# A nanobody against an archaeal RNA 2',3'-cyclic phosphodiesterase

A protein surface that mixes aromatic rings with charged side chains makes competing demands on a binder. The rings offer nonpolar area to cover, but every charge buried along with them gives up its water and needs a polar partner in return. That was the problem posed by this site on an archaeal RNA 2',3'-cyclic phosphodiesterase, and the binder was a nanobody (VHH) of 113 residues.

Target sequence, possibly a single domain of the enzyme: MRLFIAVDVPEDICSYLLKIQSGLDPAVKKTGSFHMTLKFLGDAGEQTKDRVTESLEKIKAEQFELELSELGAFPGRDYIRVIWIGTKENPILMKLQKDIENALESFGFKKELDFHPHLTLARVQTKMDFPDIKIENKKFKVDRFILYQSILKPGGPEYIKLKEIRLWPAAHK

Starting nanobody: DVQLQASGGGSVQAGGSLRLSCVASQNLSRLSALGWYRQVPGSQRERVALIYKEETDYAGSVEGRFTISRDNAKNSIYLQMNNLKPEDSAVYYCRAEKFREYWGQGTQVTVSS

Predicted starting complex, target first:
Amino acid sequence: MRLFIAVDVPEDICSYLLKIQSGLDPAVKKTGSFHMTLKFLGDAGEQTKDRVTESLEKIKAEQFELELSELGAFPGRDYIRVIWIGTKENPILMKLQKDIENALESFGFKKELDFHPHLTLARVQTKMDFPDIKIENKKFKVDRFILYQSILKPGGPEYIKLKEIRLWPAAHK
Amino acid sequence: DVQLQASGGGSVQAGGSLRLSCVASQNLSRLSALGWYRQVPGSQRERVALIYKEETDYAGSVEGRFTISRDNAKNSIYLQMNNLKPEDSAVYYCRAEKFREYWGQGTQVTVSS
Repeated sequence: MRLFIAVDVPEDICSYLLKIQSGLDPAVKKTGSFHMTLKFLGDAGEQTKDRVTESLEKIKAEQFELELSELGAFPGRDYIRVIWIGTKENPILMKLQKDIENALESFGFKKELDFHPHLTLARVQTKMDFPDIKIENKKFKVDRFILYQSILKPGGPEYIKLKEIRLWPAAHK
Repeated sequence: DVQLQASGGGSVQAGGSLRLSCVASQNLSRLSALGWYRQVPGSQRERVALIYKEETDYAGSVEGRFTISRDNAKNSIYLQMNNLKPEDSAVYYCRAEKFREYWGQGTQVTVSS
């Protein structure tokens, strides 16, 4: 089963992201759902999935707020294959991602050493100019992360929540 | 931070070949895009060649003559330039990107007619 770890986007933010998608070039392939991937694990068996779940449940991290930043593109604005929205820097998010990497270090998964938070909006197969769209300062609370299974379907991937891991309320308030 | 060092430039006659090299300070497998750009004084940098995942892309003016490649074991990016023309004379820059752009210092290529 293909596994990845992600943060969900609340419905009001999903509605906003759908609005941004609708302004993109009609030739792009829009994503059907939104999430922020923290780590891709790849193919794994049931025993590995169970061990991963146990390791993730031990992580203690605080809730935090993310703020949308600007549009970006992979590999760059002069050669576009993916259009995404970033988030402003968040040390708690960066620490959470690092804690996930450390908790899963013994499993031999590929490490993500330059984690950059983003929400994928669309994939691009033709040449296009970078869109001139301004992003509103939208904020959302992150109170959990999810272990997902990805199943490839003809219409795109289907995602199954395998486990939700809740974050702790912020203690310094 | 990624540091890139470009080398392999020089002077050749038209129809000749050069191989440019670029060594990265970090493992290339962690970077999402690798490329070569060139600049003539007074002009903007133009993309010559790019690798993104399994895709390669070339400027029309160099397609069929230039080949971009990488060697992850040597942390190196290459540009094989064949059948060089005077119009290919420029400073060549390697570029790496994951979410920020990283540029090499450039290497001069001069093709005489």

All structures and changes in binding described here were computed, and none was measured. Residues are numbered sequentially along each chain, not by an antibody scheme. At each step a script made one or more substitutions in the template, meaning the best design up to that point, and the variant was compared with that template.

## CDR2 and the neighbouring loops

In step 1, Y52W+F99Q gave a binder predicted to hold the target about as tightly as the template did. The pair enlarged an aromatic side chain in CDR2 and replaced another in CDR3 with an amide. Neither the starting design nor the variant could be placed reliably on the target, so no contacts could be assigned, and the starting design remained the template.

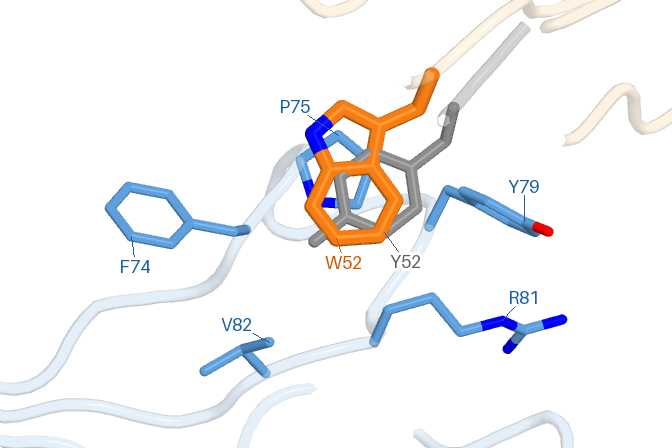
Y52W near target F74, P75, Y79 and R81, with the old side chain in gray, the new one in orange and target residues in blue, as in all close-ups. Here and below, any dashes link polar atoms that lie close in one sampled model; the description keeps to bonds found in a majority of the models.

In step 2, the S29A+R30W+Y52R variant was predicted to bind worse. CDR1 lost a hydroxyl and a positive charge and gained a large indole, while CDR2 traded a ring for a positive charge. The binding mode stayed undefined, and the loss could not be traced to any one substitution.

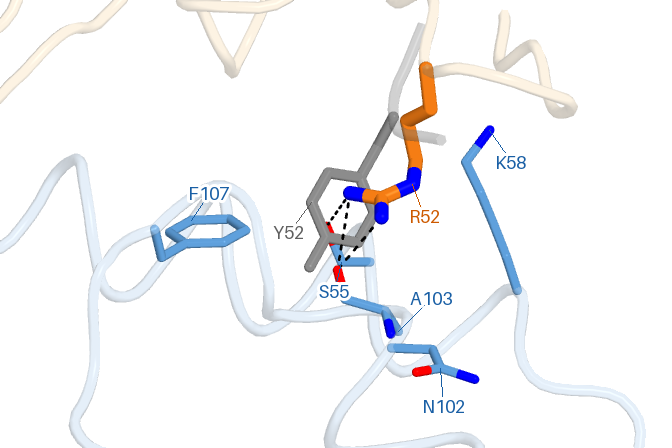
Y52R near target S55, K58, N102, A103 and F107, with the old binder laid onto the new pose.

The R30P+L50I+D57L variant of step 3 showed reduced binding in the prediction. It constrained the CDR1 backbone with a proline and, in CDR2, introduced a β-branched side chain and replaced an acid with leucine. Added hydrophobicity did not bring a settled orientation, and the variant was dropped.

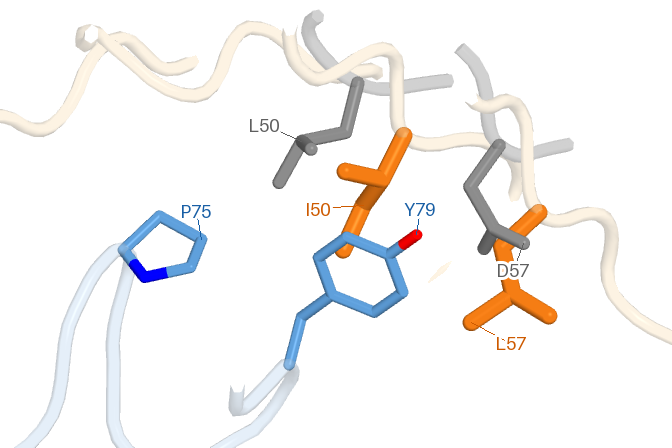
L50I+D57L near target P75 and Y79.

With R30E+E97D, in step 4, the binder was expected to rank alongside the template. One substitution reversed a charge in CDR1, and the other shortened a CDR3 acid while keeping its charge. The placement was again uncertain, and neither was kept.

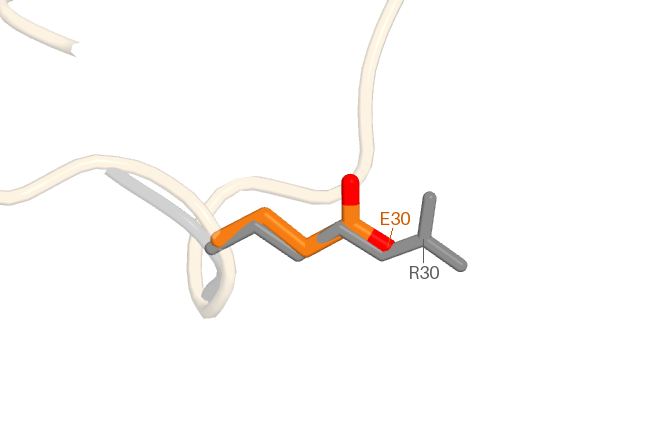
R30E with the old binder laid onto the new pose and no target residue close enough to draw.

In step 5, with Y52V alone, predicted binding suffered. Valine is nonpolar but has neither the reach nor the flat face of tyrosine. No dependable contacts were available to explain the loss, though it suggested that a small aliphatic group was a poor replacement at this CDR2 position.

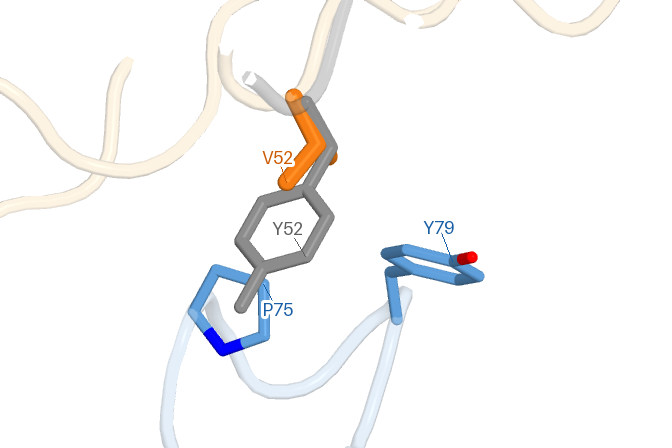
Y52V near target P75 and Y79, with the old binder laid onto the new pose.

Step 6 tested Y52R by itself, and computed binding was diminished. This isolated one of the substitutions from step 2 and showed that it was unfavorable without the others. The complex remained poorly defined, but a long, flexible cation was apparently no substitute for the ring, and Y52 stayed.

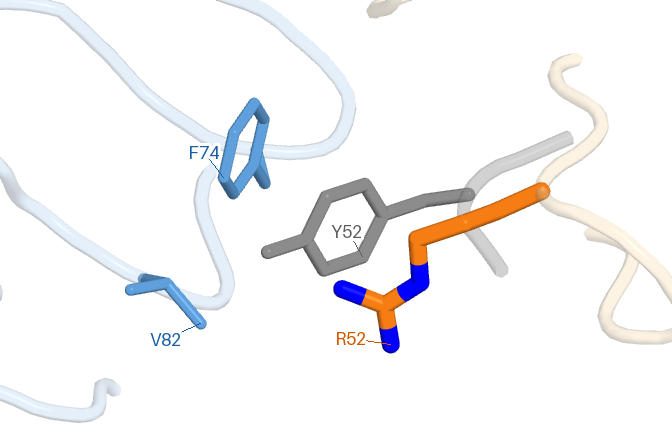
Y52R near target F74 and V82, with the old binder laid onto the new pose.

## The CDR1 and CDR3 surface

In step 7, S29Y left the binder predicted to hold the target much as the template did. A large aromatic side chain at this CDR1 position offered more surface than serine, but the model found no consistent place for it on the target. The template was unchanged.

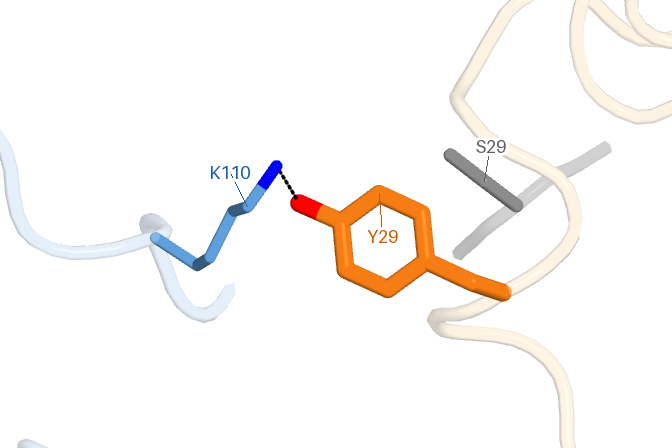
S29Y near target K110.

The S29N+Y52R+R95N variant of step 8 was predicted to bind worse. It put amides in CDR1 and at the base of CDR3, the latter at the cost of a positive charge, and gave no trustworthy pose. Because Y52R had already been unfavorable alone, the result said little about either asparagine.

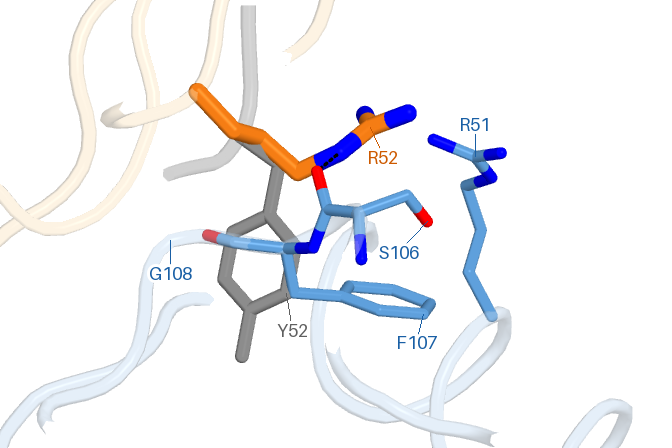
Y52R near target R51, S106, F107 and G108, with the old binder laid onto the new pose.

In step 9, the R30Y+K98R variant showed essentially unchanged binding in the model. CDR1 exchanged a charge for a ring, and CDR3 kept a positive charge but spread it over a guanidinium group. The nanobody still lacked a defined docking position, and the pair was not carried forward.

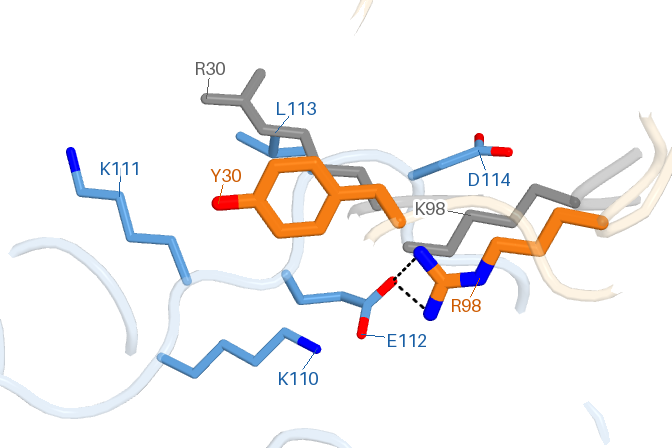
R30Y+K98R near target K110, K111, E112, L113 and D114.

With E55Q+F99H, in step 10, the binder was predicted to rank below the template. The substitutions neutralized an acid in CDR2 and placed a smaller, more polar ring in CDR3. With the orientation unresolved, contacts could not show which one mattered.

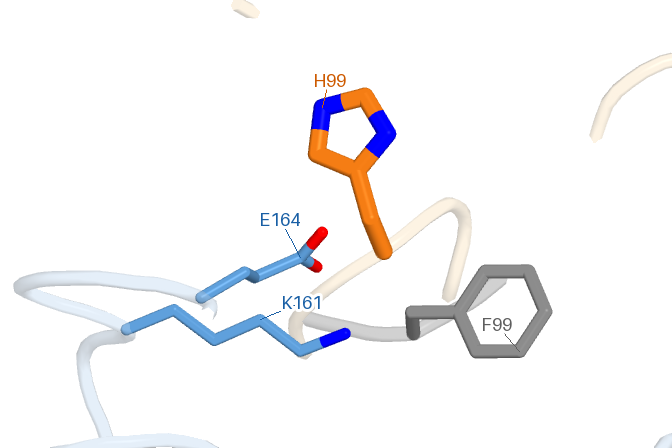
F99H near target K161 and E164, with the old binder laid onto the new pose.

In step 11, with S32F+F99P, predicted binding improved greatly. For the first time the nanobody took up a well-defined position. P99 in CDR3 lay against target F74, W84 and H116, while F32 in CDR1 only grazed target D114.

Proline's compact ring sits well against aromatic faces, and it also restricts the backbone, so it may have both filled this patch and steadied CDR3. The contacts pointed toward P99, but the substitutions came together and neither could be given sole credit. This variant became the template.

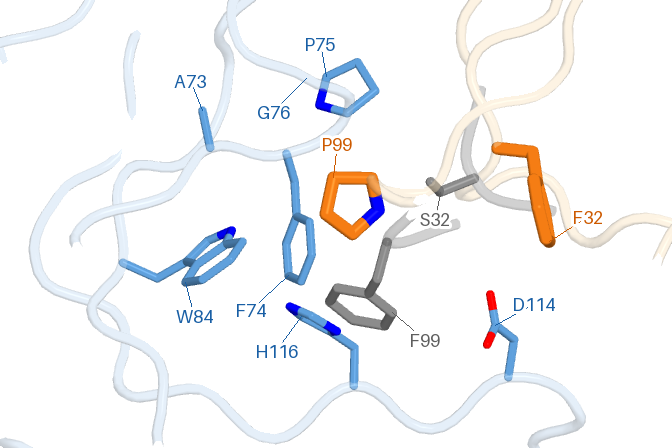
S32F+F99P near target A73, F74, P75, G76, W84, D114 and H116.

## The charged and polar contacts

Step 12 introduced E55L, and computed binding was sharply diminished. In the template, E55 of CDR2 formed a hydrogen bond with target Y79 and a salt bridge with target R81. Leucine can make neither, and the variant lost its defined pose altogether. The carboxylate therefore appeared to be an anchor, a reading consistent with the earlier decline of the variant containing E55Q. E55 was retained.

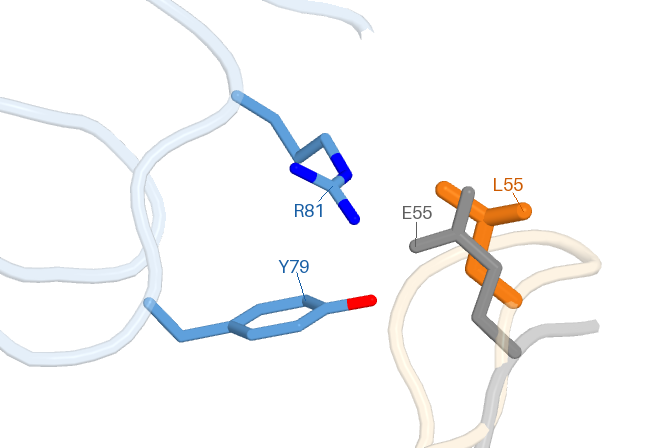
E55L near target Y79 and R81.

In step 13, L28F+K98R+Y102R gave a binder predicted to hold the target more tightly. L28 in CDR1 had made no lasting contact, whereas F28 rested on target L113. In CDR3, K98 had formed a salt bridge with target E112 and a hydrogen bond to the backbone of target D114. R98 kept the salt bridge, gave up the hydrogen bond and leaned against target F74. Y102 had merely brushed target D114, but R102 formed a salt bridge with it.

Two unchanged binder residues also joined in, with framework V2 meeting target L113 and R100 pairing with target D114. The gain plausibly came from matching this target loop with nonpolar groups around its leucine and positive charges beside its acids. The individual contributions were not separated, and all three substitutions entered the template.

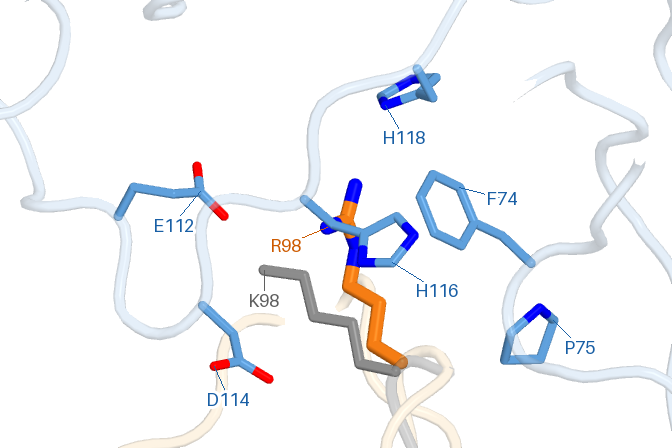
K98R near target F74, P75, E112, D114, H116 and H118.

The E97Q variant of step 14 was predicted to bind better. E97 in CDR3 had lain against target P75, but this held its negative charge close to that of target D78. Glutamine, nearly the same size and shape, kept the contact with the proline without the charge. Relief of repulsion was the likely explanation, and it fit the absence of a gain in step 4, where aspartate had kept this position acidic. Q97 was carried forward.

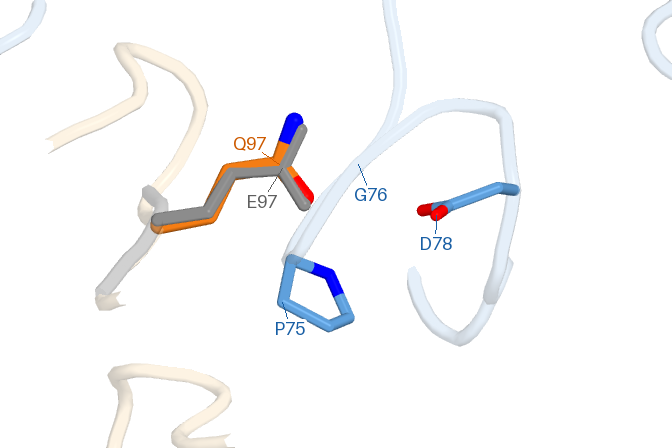
E97Q near target P75, G76 and D78.

## Around target P75 and the aromatic patch

In step 15, the A33I+R102M variant showed greatly reduced binding in the prediction. A33 in CDR1 had sat against target P75, and R102 had been paired with target D114. After the change, the model could no longer place the nanobody reliably.

Isoleucine may have been too bulky for the space beside the proline, and methionine could not maintain a salt bridge. An earlier template had docked with uncharged Y102, which cast some suspicion on crowding at position 33, but neither substitution was tested alone. Both were discarded.

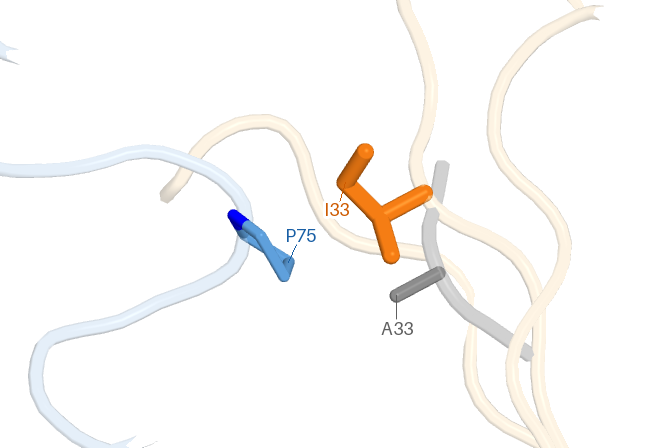
A33I near target P75.

With Y52F, in step 16, the binder was expected to rank below the template. Both tyrosine and phenylalanine lay against target P75, Y79 and R81, so the contacts did not explain the difference. The only chemical change was removal of the hydroxyl, which may have suited this partly polar setting, although no hydrogen bond was identified for it. Valine and arginine had also fared worse here, and Y52 was kept.

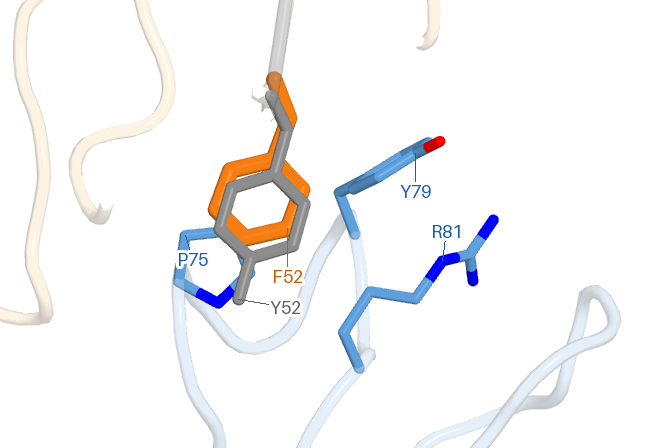
Y52F near target P75, Y79 and R81.

In step 17, with Q97E+R98K+P99F, predicted binding suffered badly. These substitutions returned three CDR3 positions to their starting residues. E97 still touched target P75, and K98, like R98, touched target F74. F99 remained against target W84 and H116, but lost the proline's contact with target F74 and reached target H118 instead. Elsewhere, binder Y52 picked up target F74, while binder V2, F28 and F32 all lost contact with target L113.

The pattern suggested that the nanobody had shifted, perhaps to accommodate the larger ring at position 99, and had given up its hold on L113. The return of an acid at position 97 probably added to the cost, given step 14, but the shares could not be separated. The template was retained.

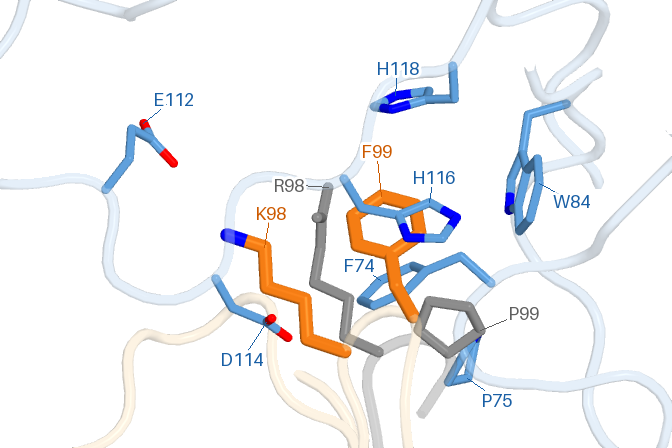
R98K+P99F near target F74, P75, W84, E112, D114, H116 and H118.

## The whole interface

The best design was the one from step 14, carrying L28F+S32F+E97Q+K98R+F99P+Y102R. It was predicted to bind far better than the starting nanobody, and its modelled interface was well defined.

Final nanobody: DVQLQASGGGSVQAGGSLRLSCVASQNFSRLFALGWYRQVPGSQRERVALIYKEETDYAGSVEGRFTISRDNAKNSIYLQMNNLKPEDSAVYYCRAQRPRERWGQGTQVTVSS

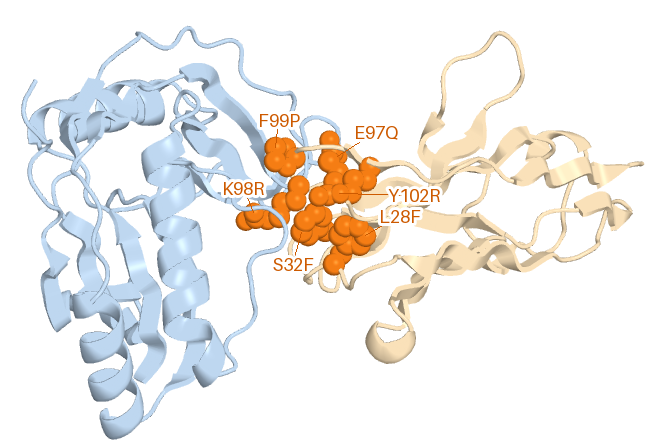
The whole final complex, with the target in pale blue, the binder in pale orange and the side chains that differ from the start as orange spheres.

The predictions favored nonpolar contact in two areas. At the target's aromatic patch, the compact binder P99 met F74, W84 and H116, with binder R98 also lying against F74. Target L113 was covered by binder V2, F28 and F32. These substitutions arrived in groups, so the evidence supported the arrangement more firmly than any one side chain.

Around the target loop from P75 to Y79, the predictions favored a small residue at binder position 33, a neutral amide at 97 and tyrosine at 52, all touching target P75. Binder L50, Y52 and D57 lay against target Y79, and the acid at binder position 55 tied together target Y79 and R81. The target's own acids were met by donors and positive charges: D78 by binder R95 and framework Y37 and R47, and D114 by binder R100 and R102.

The clearest things to avoid, according to the single substitutions, were a negative charge at position 97 beside target D78, a nonpolar replacement for E55, and valine, arginine or even phenylalanine in place of Y52. With less certainty, the predictions also argued against added bulk at position 33, loss of the charge at 102 and a large ring in place of P99.